Designing an antibody against prefoldin subunit alpha

Target, prefoldin subunit alpha: MSYSLYQFNGFGELLKYLDSQIESLQKTLEQLEQRYEAVKVRAEKMREIERVLEELMGEKLSPLNEVDYMGLKLVINARAIDELAVLEETIESQRDILDSLVNVRDAIQKLSEHLQGYDGIPILVQLVNGVPVRILLKETE

Starting antibody Fv: VH: EVQLQQSGAELVKPGASVKLSCTASGFTSTDNKFHWVKQRPEQGLEWIGRILTFNGYTKYDPKFQGKATITADTSSNAAYLQLSSLTSEDTAVYFCARLTSKSAYWGQGTLVTVSS VL: DIVLTQSPASLAVSLGQRATISCRASESALYYVFIYLHWYQQKPGQPPKLLIYRADYLESGIPTRFSGSGSRTDFTLTINPVEADDVATYYCQQSVRGLSAFGGGTKLEIK

Backbone model:
Amino acid sequence: MSYSLYQFNGFGELLKYLDSQIESLQKTLEQLEQRYEAVKVRAEKMREIERVLEELMGEKLSPLNEVDYMGLKLVINARAIDELAVLEETIESQRDILDSLVNVRDAIQKLSEHLQGYDGIPILVQLVNGVPVRILLKETE
Amino acid sequence: EVQLQQSGAELVKPGASVKLSCTASGFTSTDNKFHWVKQRPEQGLEWIGRILTFNGYTKYDPKFQGKATITADTSSNAAYLQLSSLTSEDTAVYFCARLTSKSAYWGQGTLVTVSS
Amino acid sequence: DIVLTQSPASLAVSLGQRATISCRASESALYYVFIYLHWYQQKPGQPPKLLIYRADYLESGIPTRFSGSGSRTDFTLTINPVEADDVATYYCQQSVRGLSAFGGGTKLEIK
Repeated sequence: MSYSLYQFNGFGELLKYLDSQIESLQKTLEQLEQRYEAVKVRAEKMREIERVLEELMGEKLSPLNEVDYMGLKLVINARAIDELAVLEETIESQRDILDSLVNVRDAIQKLSEHLQGYDGIPILVQLVNGVPVRILLKETE
Repeated sequence: EVQLQQSGAELVKPGASVKLSCTASGFTSTDNKFHWVKQRPEQGLEWIGRILTFNGYTKYDPKFQGKATITADTSSNAAYLQLSSLTSEDTAVYFCARLTSKSAYWGQGTLVTVSS
Repeated sequence: DIVLTQSPASLAVSLGQRATISCRASESALYYVFIYLHWYQQKPGQPPKLLIYRADYLESGIPTRFSGSGSRTDFTLTINPVEADDVATYYCQQSVRGLSAFGGGTKLEIK
């Protein structure tokens, strides 16, 4: 269980940071989407070729070969369909993080409107996977 | 080998609270969500909400805000559903589920009966 | 937010015939490159069972007589031919931006 702890000069700086992280993740998702569509095209093309070869040879081609090395999964002779499966997992995970960031950012926006006395005052923010989970507010006089 | 084991049936009085549990085993690290779903006798499925296990972030159907509280414990790979201020309308089977864009794993369901 | 309207609410079909169940979503199920519309079968006393994911992909172990089609907001589950084991309630489900909803369900019976 690994956490990050960052300090910000008020909610304004925190919101600016989160907006930057959201934008960066959106760009990452766009790149993953483009790769997904390209790999999907190749997978469909290869499946057609494999179907023709299987008909000519009268047998099916070999399944996925995966080896476990010290906790790492090594996929031998990876095909487009194997890459597609990994892209699907990655895109879904990154989208969940993006959705969390957007919702927490909006919550922090609302909070900042009710806590204007903390503008420019240092705050500590605990993050998990880049998503704020705890904000430490210093005592005010 | 993904398995979801839910806690046993509950018989509770109106006005009380109950906390249901769901423990997952054999799931992949990229499946980070627990969903909770309600089904009243002879009725359809109602999505209650879900929790992201890595940060505890929840979303709820508006009908269940104030009624349901979803929490998680990453060390035990478990999620919990707390229902407050129980009424007869809360009598139902409650399912936990791990739902993704290409797979679904459901617990066996937990019957909650609210009776005086 | 998301409302899924299933029709019909119940359906009686003769053995060997085709059953068609529709699901209409109030918001598009397409989010980036995935269609987040899924179909489940539920028999009494059991949890739901995934049949079709992402509109038209058949889940492992599900007979090919089940198929799905549709795009964005209009989706169809087809059972052809209907067998006695298909007596159940069928639900569509949509998940977008961390929110989810189920359709009202369609009871399939053999007439």

The site was mostly helical and acidic, centered on target Glu88 to Val104, with Glu33 and Tyr36 on another helix and a strand region around Val131. Numbering runs sequentially along each chain; antibody residues are marked VH or VL, and all others are the target's. The complexes were modeled, so every structure and outcome is a prediction rather than a measurement.

The first candidate, VH Phe54Asn with VH Tyr57Arg, scored below the starting design. VH Phe54 had rested against target Val128, Asn129 and Val131, and VH Tyr57 against Ser100 and Asn103. The variant could not be placed reliably, perhaps because both aromatic surfaces were gone.

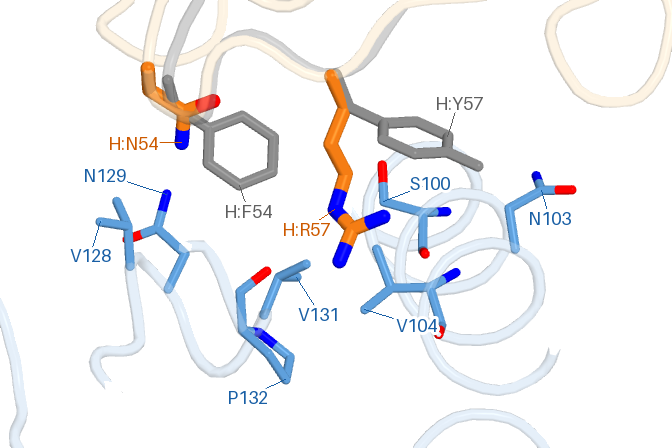
VH Phe54Asn and VH Tyr57Arg overlaid on the earlier pose near target Asn103 and Val131, with old side chains gray, new ones orange and target residues blue. These views use one predicted model apiece and draw its polar contacts as dashes; the text counts only contacts that most of the models share.

VH Tyr57Lys with VL Arg97Gln was also inferior by the score. It removed the same tyrosine ring and an arginine that only grazed target Asp99. With no dependable pose, neither mutation could be singled out.

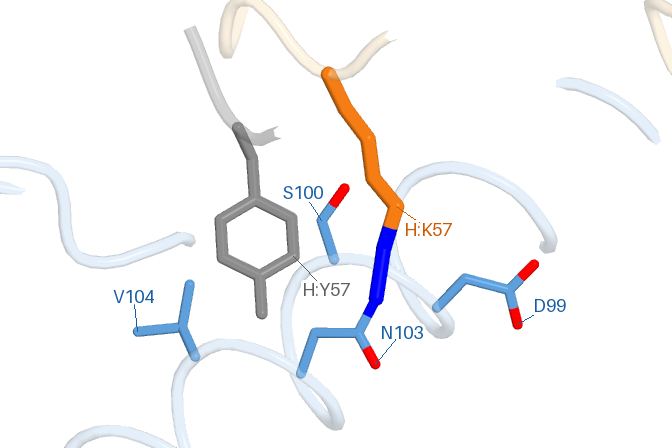
VH Tyr57Lys with target Asp99, Ser100, Asn103 and Val104.

VH Asn55Leu plus VL Tyr32Asp was expected to reduce affinity sharply. The asparagine had been peripheral, while the tyrosine had lain against target Glu33 and Arg95. An aspartate near Glu33 might be repelled, but the pose was too uncertain to tell.

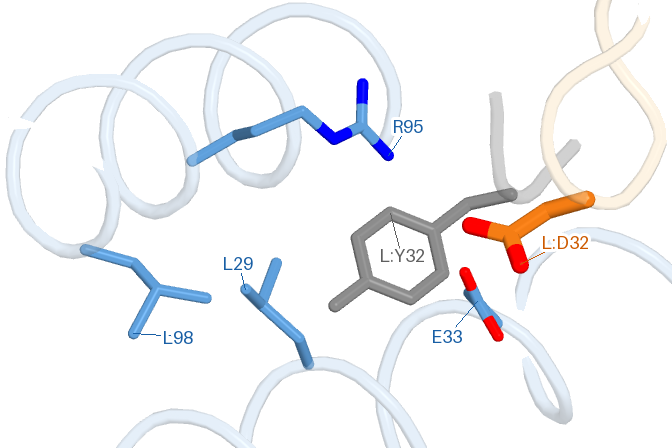
VL Tyr32Asp overlaid on the earlier pose, with target Leu29, Glu33, Arg95 and Leu98.

The calculation favored VL Leu30Tyr with VL Tyr36Asp, and both were carried forward. The leucine had made no lasting contact, whereas VL Tyr30 hydrogen-bonded to target Glu33. VL Asp36 replaced a hydrogen bond to Arg95 with a salt bridge, complementing a positive charge in this acidic site. Either mutation could have supplied the gain.

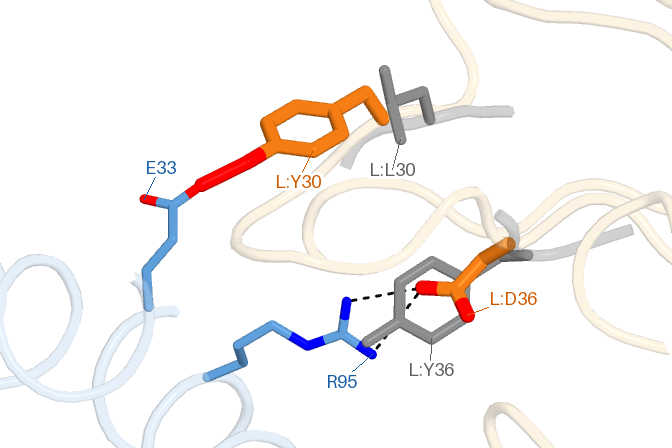
VL Leu30Tyr and VL Tyr36Asp with target Glu33 and Arg95.

VL Asp36Glu scored level with the best design so far and was not kept. The longer acid still paired with target Arg95, suggesting that charge mattered more here than reach.

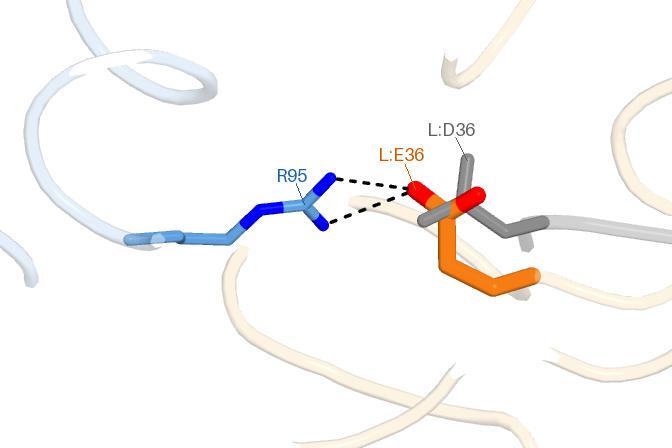
VL Asp36Glu with target Arg95.

VH Ser101Tyr with VL Val33Ile scored far below the best design so far. The serine's two hydrogen bonds to target Glu92 gave way to ring packing on Arg95. The valine had touched target Glu33, Tyr36 and Ile91, but isoleucine retained only Glu33. Extra bulk at either position may have disturbed the fit.

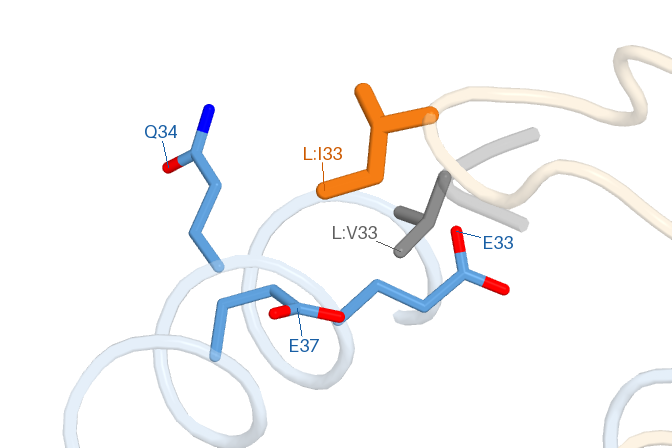
VL Val33Ile near target Glu33, Gln34 and Glu37, with the old binder overlaid on the new pose.

VH Phe54Met with VL Tyr32Asn was disfavored. Methionine kept the phenylalanine's contact with target Ile97 and added Asp96. Asparagine hydrogen-bonded to Arg95 but lost the tyrosine's packing on Leu29 and Leu98, so shedding hydrophobic contact was a plausible cost.

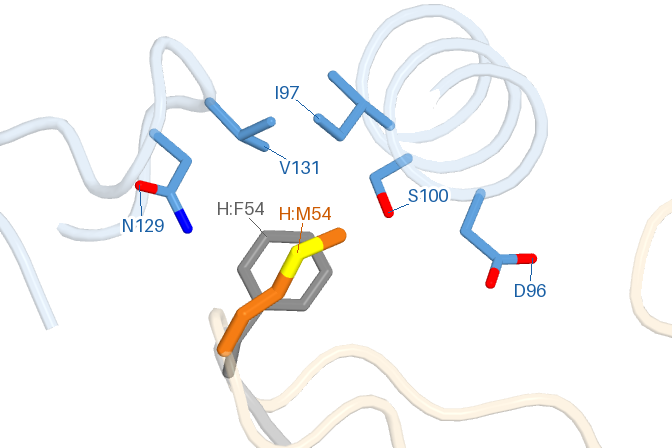
VH Phe54Met with target Asp96, Ile97, Ser100, Asn129 and Val131.

VL Tyr31Pro was strongly disfavored by the calculation. Tyrosine had leaned on target Arg95, bonded to it through the backbone and hydrogen-bonded to Asp99. Proline lacks an amide hydrogen and constrains a loop, which may explain why no credible pose emerged.

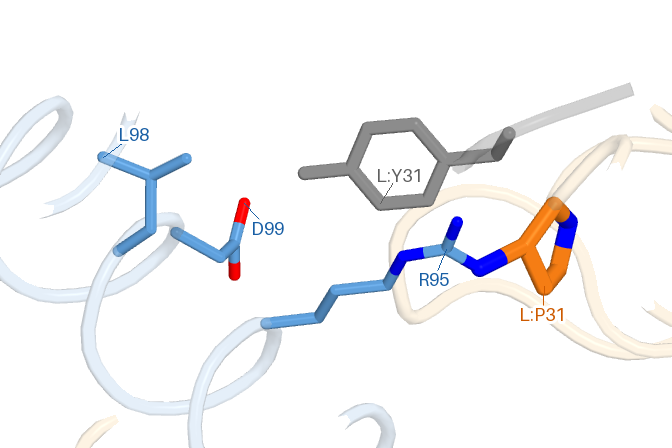
VL Tyr31Pro with target Arg95, Leu98 and Asp99.

VL Arg54Lys was expected to reduce affinity. Lysine preserved the salt bridge to target Glu88 but not the arginine's packing against it, and VH Tyr57 lost its contacts with Val131 and Pro132. Arginine's broad, flat tip apparently offered more than charge.

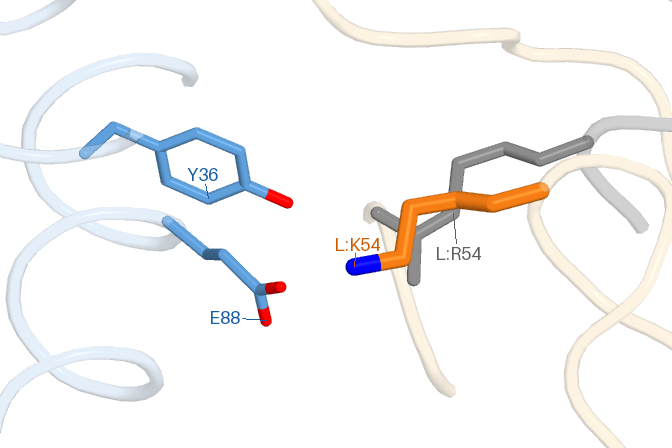
VL Arg54Lys with target Tyr36 and Glu88.

VH Tyr57Glu left the score essentially unchanged and was set aside. Tyrosine had contacted target Val104, Val131 and the Pro132 backbone; glutamate instead lay against Ser100 and Asn103, hydrogen-bonding to the latter. A ring was evidently dispensable here.

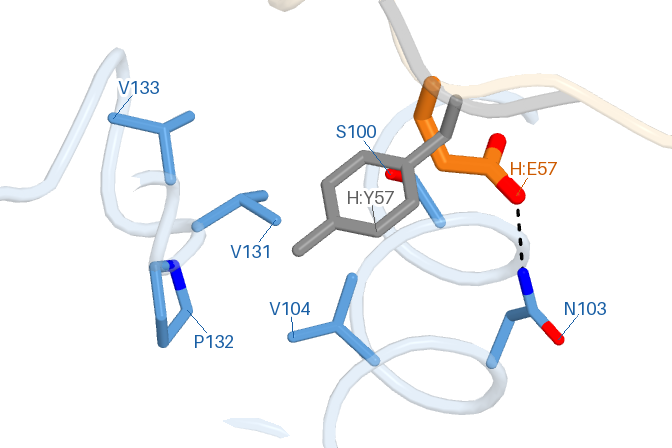
VH Tyr57Glu with target Ser100, Asn103, Val104, Val131 and Pro132.

VH Lys102Tyr with VL Tyr57Phe scored about even and was not adopted either. The lysine's salt bridge to target Glu88 became ring packing across Glu88, Glu89 and Glu92, while VL Phe57 settled against Lys40, which tyrosine had only brushed. Gains and losses may have canceled.

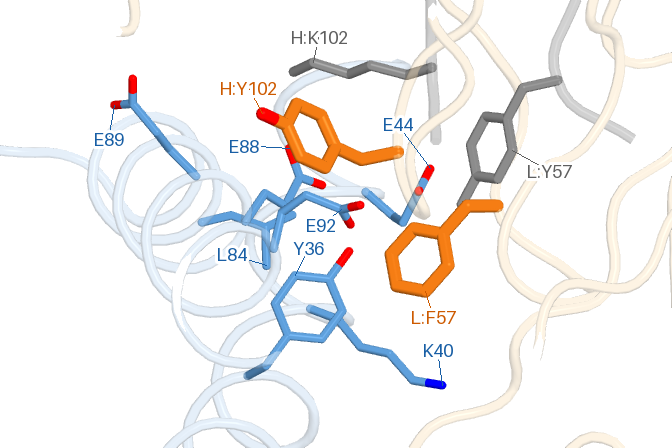
VH Lys102Tyr and VL Tyr57Phe with target Lys40, Glu88, Glu89 and Glu92.

VL Val33Asn was far inferior by the score. Valine had nestled against target Glu33, Tyr36 and Ile91, but asparagine found no stable partner. The pose shifted and VH Lys102 lost its bridge to Glu88. A polar amide was probably hard to accommodate beside this partly hydrophobic patch.

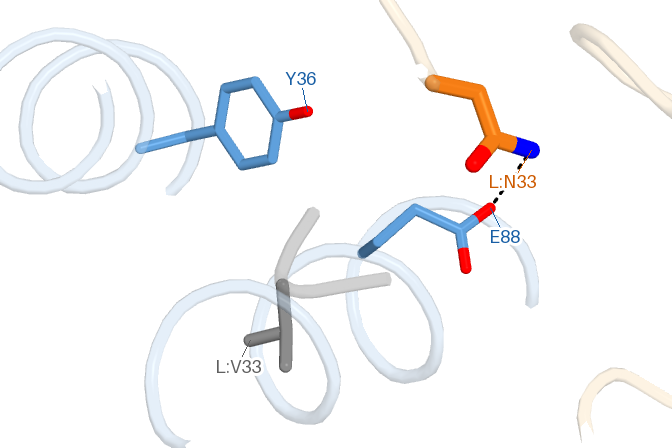
VL Val33Asn near target Tyr36 and Glu88, with the old binder overlaid on the new pose.

VH Asn32Tyr was expected to enhance affinity and joined the best design so far. Asparagine had scarcely reached target Asp96. Tyrosine packed against Ser93 and Asp96 and hydrogen-bonded to both, reaching Ser93 at its backbone. A longer side chain with a polar tip seemed to fill unused space along the helix.

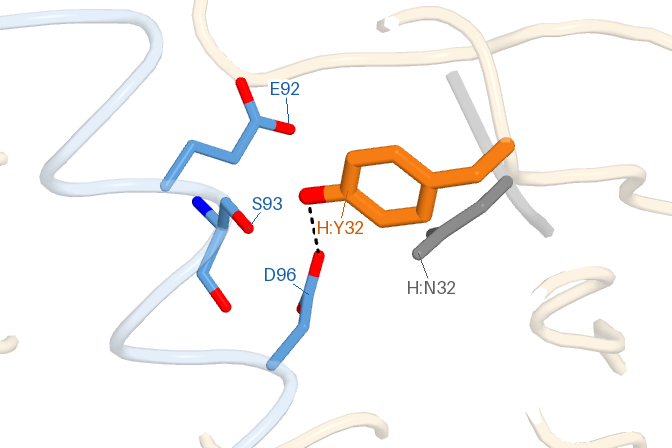
VH Asn32Tyr with target Glu92, Ser93 and Asp96.

VL Tyr31His made no clear difference to the score, so tyrosine stayed. Histidine reproduced the packing and hydrogen bonds with target Arg95 and Asp99, suggesting that another ring could do the same job.

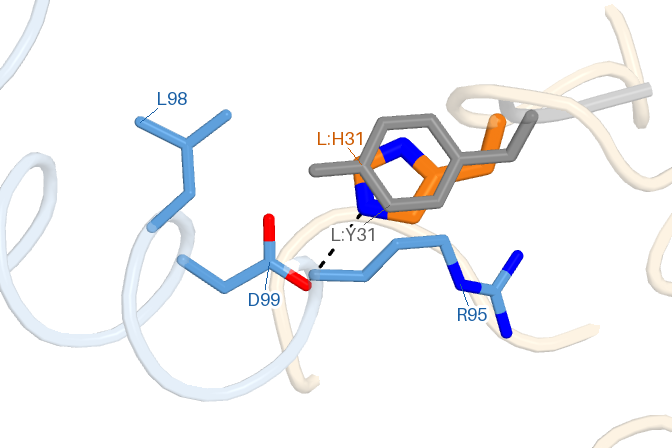
VL Tyr31His with target Arg95, Leu98 and Asp99.

VL Tyr31Trp with VL Val33Gly scored above the best design so far, and both were kept. Tryptophan retained the packing and backbone bond with target Arg95 but lost Asp99, which formed salt bridges with VH Arg50 and VH Lys59. Glycine gave up most of the valine's contact and may have let the loop resettle, though neither mutation was tested alone.

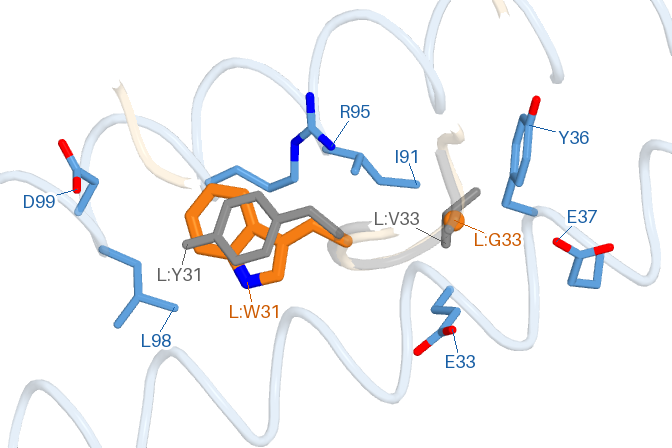
VL Tyr31Trp and VL Val33Gly with target Glu33, Tyr36, Ile91, Arg95 and Asp99.

That candidate was the best overall, scoring far above the start, with moderate confidence in its modeled interface. It carried VH Asn32Tyr, VL Leu30Tyr, VL Tyr31Trp, VL Val33Gly and VL Tyr36Asp.

Final design: VH: EVQLQQSGAELVKPGASVKLSCTASGFTSTDYKFHWVKQRPEQGLEWIGRILTFNGYTKYDPKFQGKATITADTSSNAAYLQLSSLTSEDTAVYFCARLTSKSAYWGQGTLVTVSS VL: DIVLTQSPASLAVSLGQRATISCRASESAYWYGFIDLHWYQQKPGQPPKLLIYRADYLESGIPTRFSGSGSRTDFTLTINPVEADDVATYYCQQSVRGLSAFGGGTKLEIK

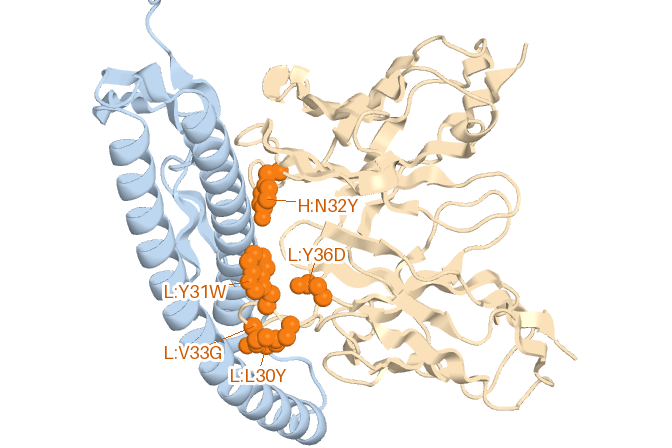
The whole final complex, with the target pale blue, the binder pale orange and side chains that differ from the start as orange spheres.

The predictions favored surrounding target Arg95 with rings at VL 31, 32 and 34 and an acid, aspartate or glutamate, at VL 36. The target's acids were met by basic residues: VL Arg54 at Glu88, VH Lys33 at Glu92 and Asp96, and VH Arg50 and VH Lys59 at Asp99. Hydroxyls added hydrogen bonds from VH Tyr32 to Asp96, VH Ser101 to Glu92 and VL Tyr30 to Glu33. Several of these positions were never varied, so their roles rested on modeled contacts alone.

The calculation argued against proline at VL 31, asparagine at VL 33 and lysine at VL 54. With less certainty, since they came in pairs, it also disfavored small polar residues at VL 32, added bulk at VH 101 or VL 33, basic residues at VH 57 and replacing VH Phe54.